The target is a bacterial DUF1798 family protein: MNDVVESLIYEVNNMQQNFENVKSQQQDHDFYQTVKPYTEHIDSILNEIKLHREFIIEVPYMNSRKFELLIANIEQLSVECHFKRTSRKLFIEKLKSVQYDLQNILDGVTKEGTDG

The starting design is a 73-residue minibinder: NDDEDDLKLLKIVAEVIEKLQQPELISKTEFNLDLKIAQILIGFVDDVTENDDIKKIVKEKKDQVKEIIEAAQ

Predicted starting complex, target first:
Amino acid sequence: MNDVVESLIYEVNNMQQNFENVKSQQQDHDFYQTVKPYTEHIDSILNEIKLHREFIIEVPYMNSRKFELLIANIEQLSVECHFKRTSRKLFIEKLKSVQYDLQNILDGVTKEGTDG
Amino acid sequence: NDDEDDLKLLKIVAEVIEKLQQPELISKTEFNLDLKIAQILIGFVDDVTENDDIKKIVKEKKDQVKEIIEAAQ
């Protein structure tokens, strides 16, 4: 469980880097060569974290609605990070919300998995 | 310009929707992913556009996706 959450944290940072590159170059990524294969990769990781749904929704300050929103936000970021039309403000706000929720989940899973 | 970028995204949506309307030609995994991508792009354009003509196209695409979902039940 920790490793799938850490993988998502890594990939969300990747989405930010992709976004900054797209904005800097003012060049959209090709949908069929780049966007869709990347979203397939992210989808596979999201399907893995969904297997842990029942544990994650019991993490403090988490619930079923917040978990569904987190998944939806990651799906949206994985697509939006490839297009120059994407608002920097709205993208970064969503990205930071996702980063906060993923860190909260990682902290909650780590505490449950440690002897401490 | 923003409208041209929005219309470019909606053209991609149209191409994806065309594939979803022939679900026997793609795997169930690809169908589910393409459906998510179409919904995300439609919602994105809906959120960012200020052009009423583009909003009309967005509504048309939303209706098409709804029909695809209902047919797939």

Two binder helices cover the site. The target offers hydrophobic surface at Phe31, Val79 and Phe83, acids at Glu40, Asp43 and Glu75, and positive charges at Lys36 and Arg85. Each variant makes swaps in the running best binder, initially the starting design. Every structure, gain, loss and tie here is computed rather than measured.

## D5W+E15Y

What happens when D5W+E15Y turns two helix 1 acids into aromatics?

Result: The variant is predicted to bind worse. Trp5 reaches target Asp28 and Phe83, but Tyr15 replaces a hydrogen bond to target Tyr32 with packing. Binder Asp6, Leu41 and Phe44 also lose packing, which may outweigh the additions.

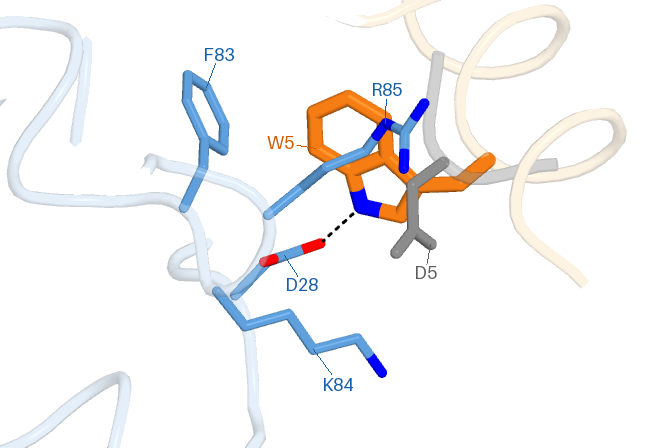
D5W near target Asp28, Phe83, Lys84 and Arg85, with the old side chain gray, the new one orange and target residues blue. These views use one predicted model apiece and draw its polar contacts as dashes; only those that persist from model to model count as bonds in the text.

## T49I

Does T49I, a hydrophobic swap in a binder loop, matter?

Result: It is predicted to be harmless. Thr49 only grazes target Arg85, and Ile49 finds no lasting contact. Threonine stays.

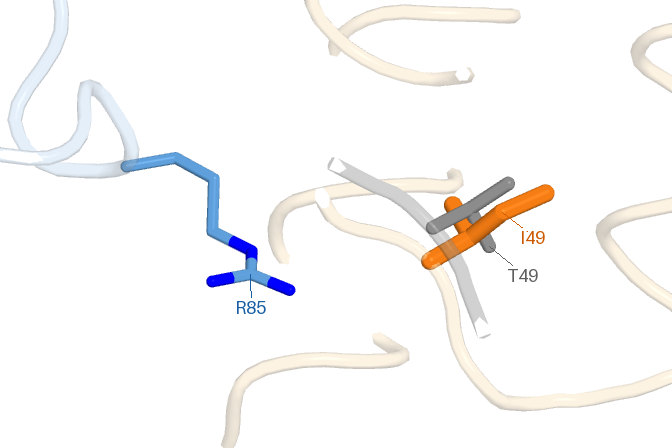
T49I beside target Arg85.

## K36D

How does K36D, a charge reversal on helix 2, fare?

Result: Predicted binding is about the same. Binder Lys36 forms salt bridges with target Asp43 and Glu75, whereas aspartate faces them with like charge. Relief from nearby target Lys50 might compensate, but the contacts don't readily explain the tie.

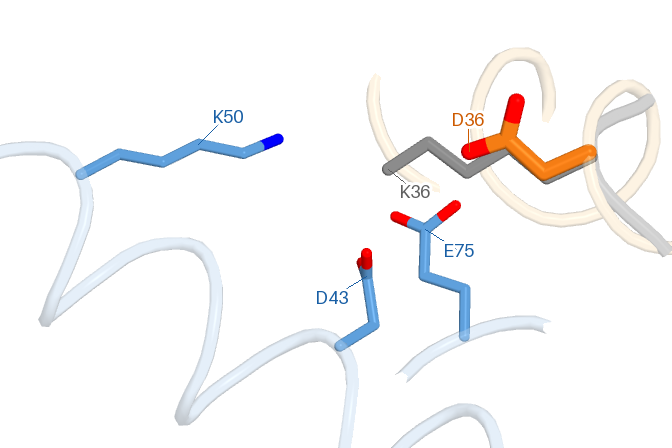
K36D among target Asp43, Lys50 and Glu75.

## V16L+K36R

What about two conservative enlargements, V16L+K36R?

Result: This is a better predicted binder and becomes the running best. On helix 1, Leu16 rests against target Phe31 as valine did, perhaps filling the space better. Arg36 keeps the bridges to target Asp43 and Glu75 without lysine's close approach to target Lys50. Either swap could be responsible.

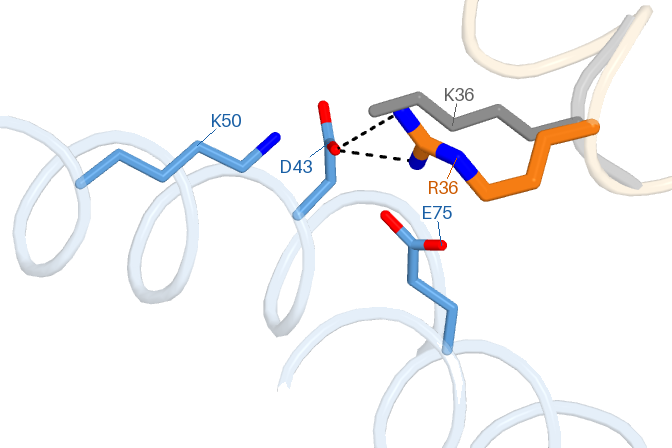
K36R with target Asp43, Lys50 and Glu75.

## I40M+V48T

How does helix 2 take I40M+V48T?

Result: The pair is expected to reduce affinity. Flexible Met40 keeps target Gln76 and Val79 but loses Glu75. Thr48 hydrogen-bonds to target Arg85 without valine's packing, and binder Asp2 loses its salt bridge there.

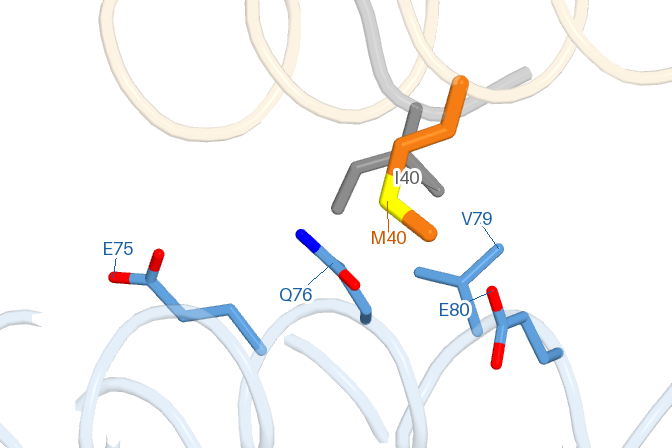
I40M near target Glu75, Gln76, Val79 and Glu80.

## D2P+I40T

What does D2P+I40T, one swap per helix, do?

Result: It is predicted to bind far worse. Pro2 touches target Arg85 but cannot form aspartate's salt bridge. Small, polar Thr40 keeps only target Val79 of isoleucine's partners, plausibly underfilling the interface. Binder Arg36 trades its bridge with target Glu75 for hydrogen bonds to the target backbone.

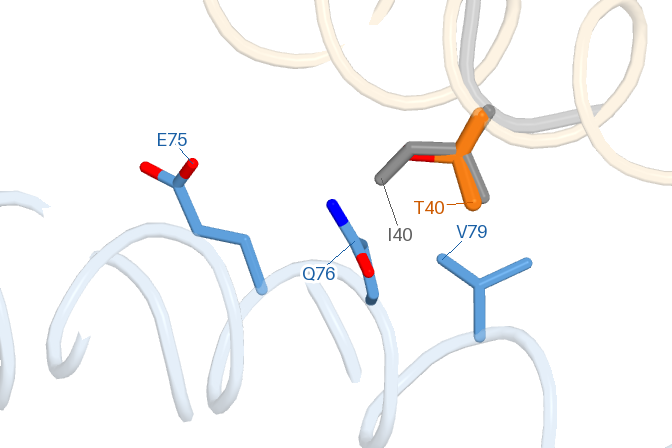
I40T facing target Glu75, Gln76 and Val79.

## D2P+R36K

And if that proline accompanies a return to lysine, D2P+R36K?

Result: The variant is level by the score. Pro2 again forfeits the bridge to target Arg85, while binder Lys36 pairs with the same acids as arginine. This suggests that I40T drives the preceding drop, and V16L the earlier gain.

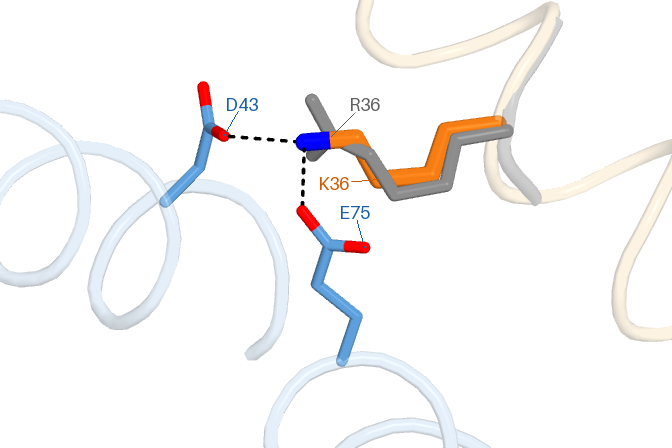
R36K beside target Asp43 and Glu75.

## D6Y+L16W

What comes of adding rings to helix 1 with D6Y+L16W?

Result: This is a much poorer predicted binder. Tyr6 gives up the salt bridge to target Arg85. Trp16 keeps target Phe31 and adds Tyr32 and Lys36, but binder Glu30 loses its bridge to that lysine, and binder Leu33 and Leu41 lose packing. The bulky indole may displace its neighbours.

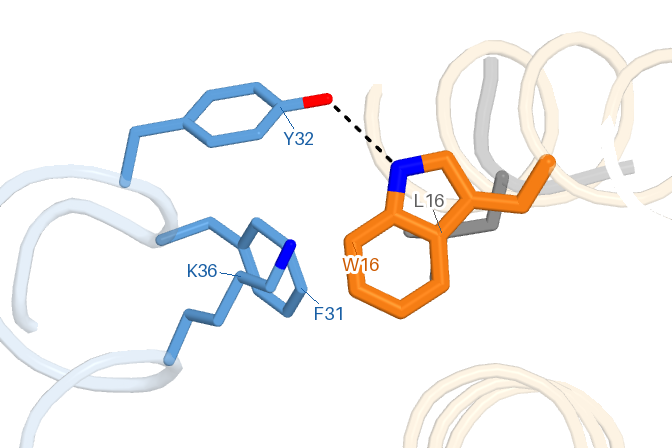
L16W among target Phe31, Tyr32 and Lys36.

## I40Y+V48P

Where does I40Y+V48P land?

Result: It is inferior by the score. Tyr40 keeps target Gln76 and Val79 but loses Glu75. Proline, an awkward helix residue, gives up Val48's backbone hydrogen bond and most of its contact with target Arg85. Binder Asp2 and Asp5 lose salt bridges too.

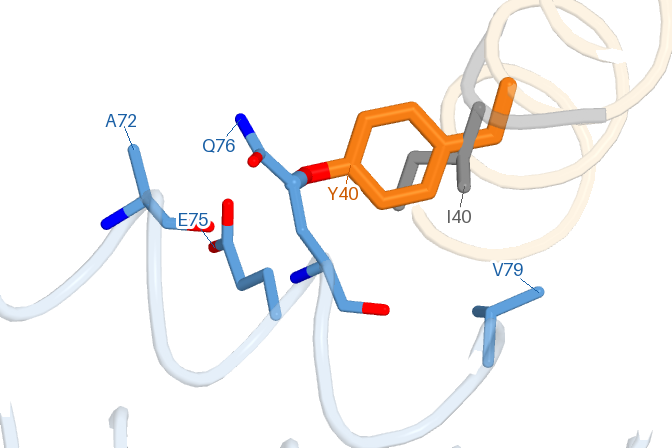
I40Y near target Ala72, Glu75, Gln76 and Val79.

## D2P

What does D2P do alone?

Result: It is expected to leave affinity about unchanged. Pro2 hardly reaches target Arg85, so the salt bridge from this end of the helix looks dispensable. Asp2 remains in the running best.

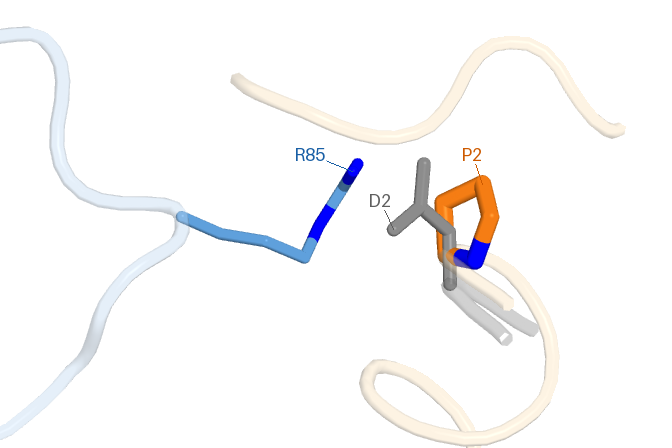
D2P beside target Arg85.

## E15K+I37Y

How does E15K+I37Y, a charge flip plus a larger side chain, compare?

Result: The pair is predicted to be harmful. Lys15 loses the hydrogen bond to target Tyr32. On helix 2, Tyr37 keeps target Phe31 and gains a hydrogen bond to Thr39, yet binder Leu16, Glu30 and Leu33 all lose contacts, suggesting crowding.

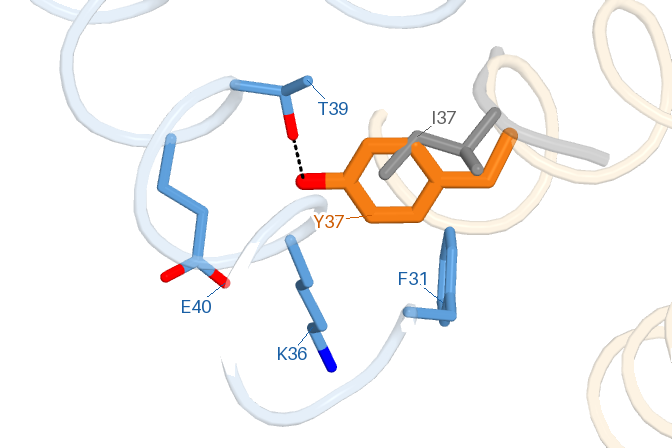
I37Y among target Phe31, Lys36, Thr39 and Glu40.

## L9M+E30D

Do the modest swaps L9M+E30D shift anything?

Result: Predicted binding holds steady. Met9 takes over leucine's contact with target Phe83. Shorter Asp30 loses the bridge to target Lys36 and sits near target Glu40, a like-charge pairing with no evident cost.

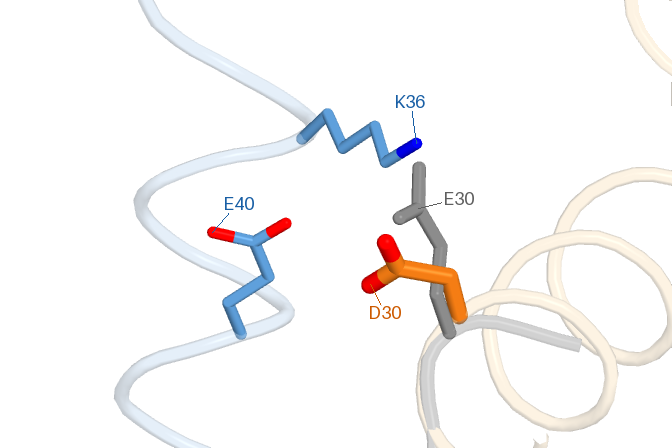
E30D with target Lys36 and Glu40.

## I12W+L33R

What follows from enlarging a residue on each helix with I12W+L33R?

Result: The variant is predicted to bind worse. Trp12 extends from target Phe31 to Phe83. Arg33 forms bridges with target Glu40 and Asp43 but sheds leucine's packing against target Lys36 and Asp43. Charged groups are costly to remove from water, so the bridges may not repay the loss.

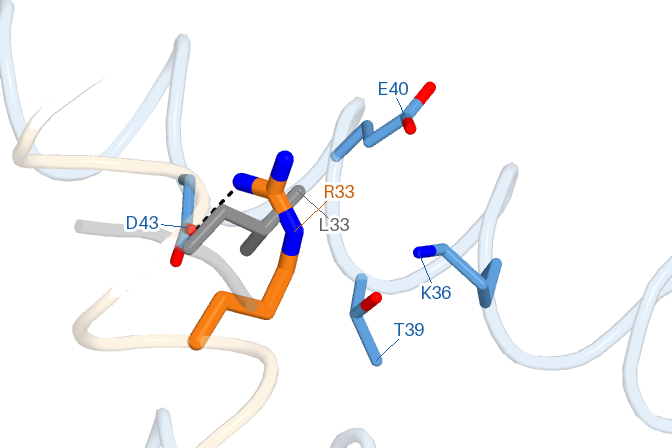
L33R near target Lys36, Thr39, Glu40 and Asp43.

## E15D

Does shortening an acid with E15D make a difference?

Result: The swap is predicted to be neutral. Asp15 preserves the hydrogen bond to target Tyr32, so either acid seems to serve. Glutamate stays.

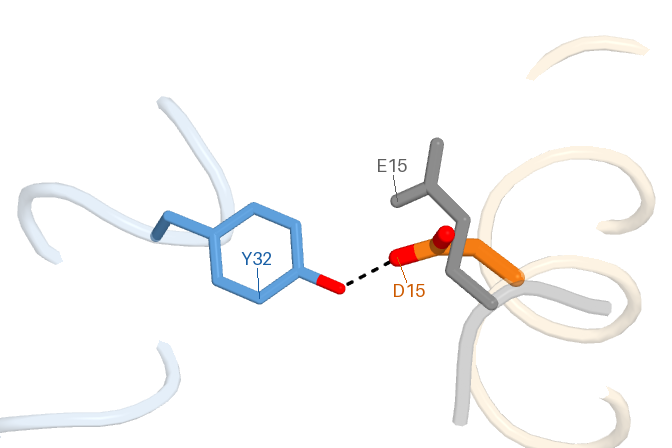
E15D beside target Tyr32.

## L33Y+I37H

How do polar rings on helix 2, L33Y+I37H, perform?

Result: They are expected to reduce affinity sharply. Tyr33 loses leucine's packing with target Lys36 and Thr39, and His37 hydrogen-bonds to that threonine instead of packing against it. Binder Leu16 also leaves target Phe31. Branched aliphatic side chains probably fit this surface better.

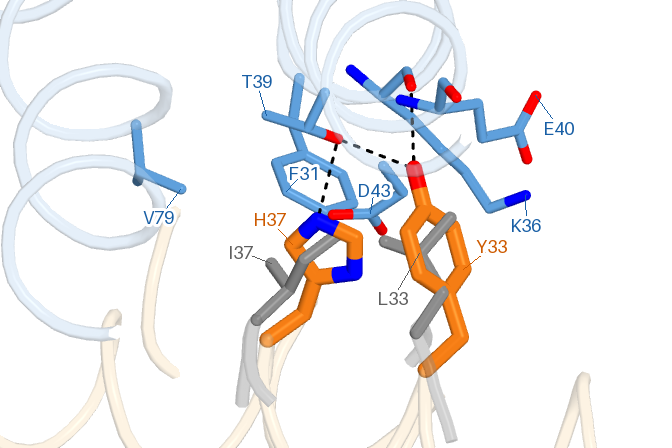
L33Y+I37H with target Phe31, Lys36, Thr39, Glu40, Asp43 and Val79.

## D6K+L9A

What is the effect of D6K+L9A on helix 1?

Result: This is a poorer predicted binder. Lys6 replaces a salt bridge to target Arg85 with like charge, and Ala9 appears too short to reach target Phe83. Binder Asp47 picks up the arginine, but Val48 loses it. Either swap could carry the cost.

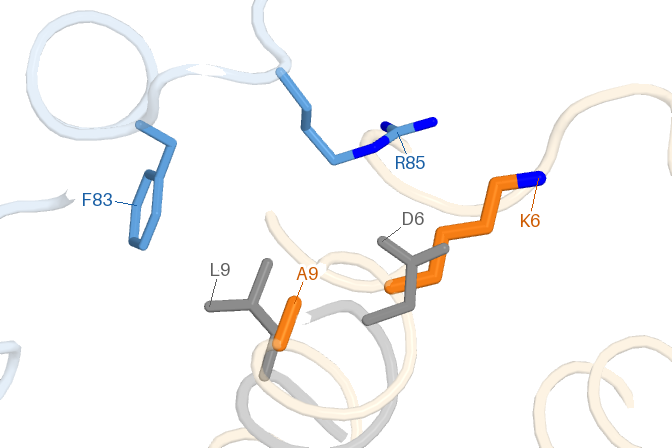
D6K+L9A near target Phe83 and Arg85.

## K19Y+T49R

What if K19Y+T49R moves a positive charge from helix 1 to the loop?

Result: The move is predicted to be harmful. Tyr19 removes a like charge near target Lys36 but only brushes target Tyr32. Arg49 introduces one beside target Arg85, possibly unsettling that loop, as binder Asp2 loses the arginine and Leu41 loses target Phe83.

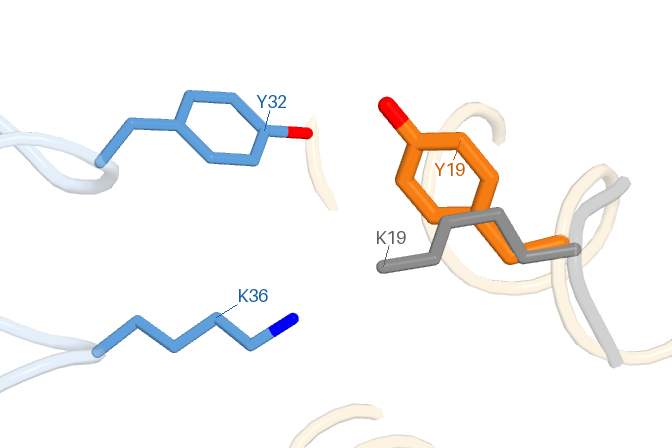
K19Y beside target Tyr32 and Lys36.

## F44I

How does F44I, a smaller hydrophobe on helix 2, fare?

Result: It is expected to enhance affinity and is kept. Phe44 lies against target Arg85 and Thr86, while Ile44 meets Glu80 and Arg85. Binder Asp5 gains packing with target Lys84 and Arg85, and binder Asp47 with target Leu90. Binder Ile40 and Val48 give up some contact, but the compact side chain may let the helices settle closer.

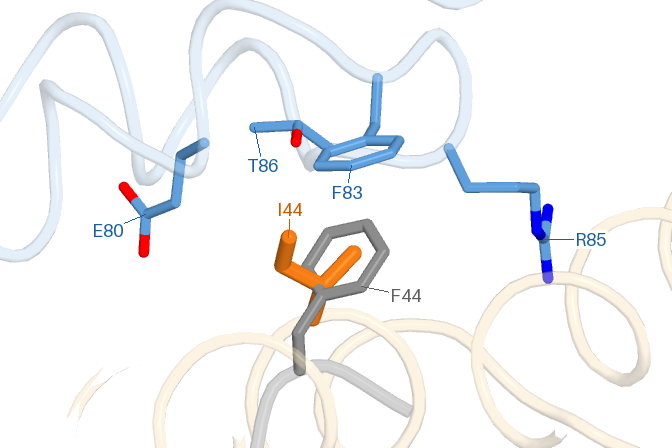
F44I among target Glu80, Phe83, Arg85 and Thr86.

## The overall best

V16L+K36R+F44I is predicted to bind far better than the start, with a confidently modelled interface.

Its sequence is: NDDEDDLKLLKIVAELIEKLQQPELISKTEFNLDLRIAQILIGIVDDVTENDDIKKIVKEKKDQVKEIIEAAQ

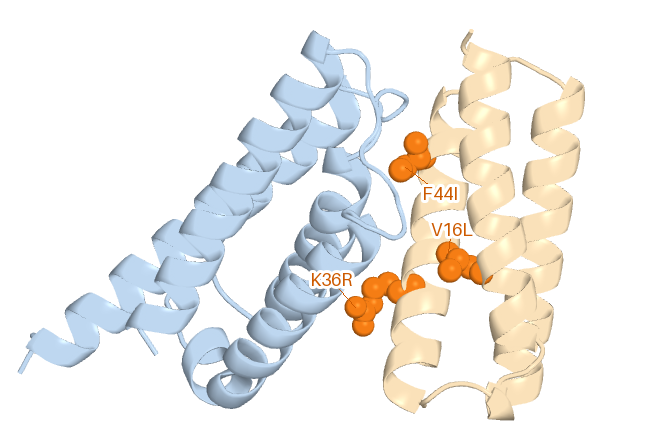
The final complex, with the target pale blue, the binder pale orange and side chains changed from the start as orange spheres.

## What this target wants

The predictions favor a core of medium-sized aliphatic side chains. Binder Ile12, Leu16 and Ile37 cover target Phe31, and binder Leu9 and Leu41 meet target Phe83. Binder Leu33 lies against target Glu40 and Asp43, Ile40 against Gln76 and Val79, and Ile44 against Glu80 and Arg85.

Around that core, they favor keeping binder Asp6 and Val48 by target Arg85, and an acid at position 15 for target Tyr32. The salt bridges from binder positions 2, 30 and 36 look negotiable.

They disfavor rings at binder positions 12, 16, 33, 37 and 40, threonine or methionine at 40, and positive charge near target Arg85, though these warnings come from paired swaps. Extra contacts appear to count for little when neighbouring residues lose theirs.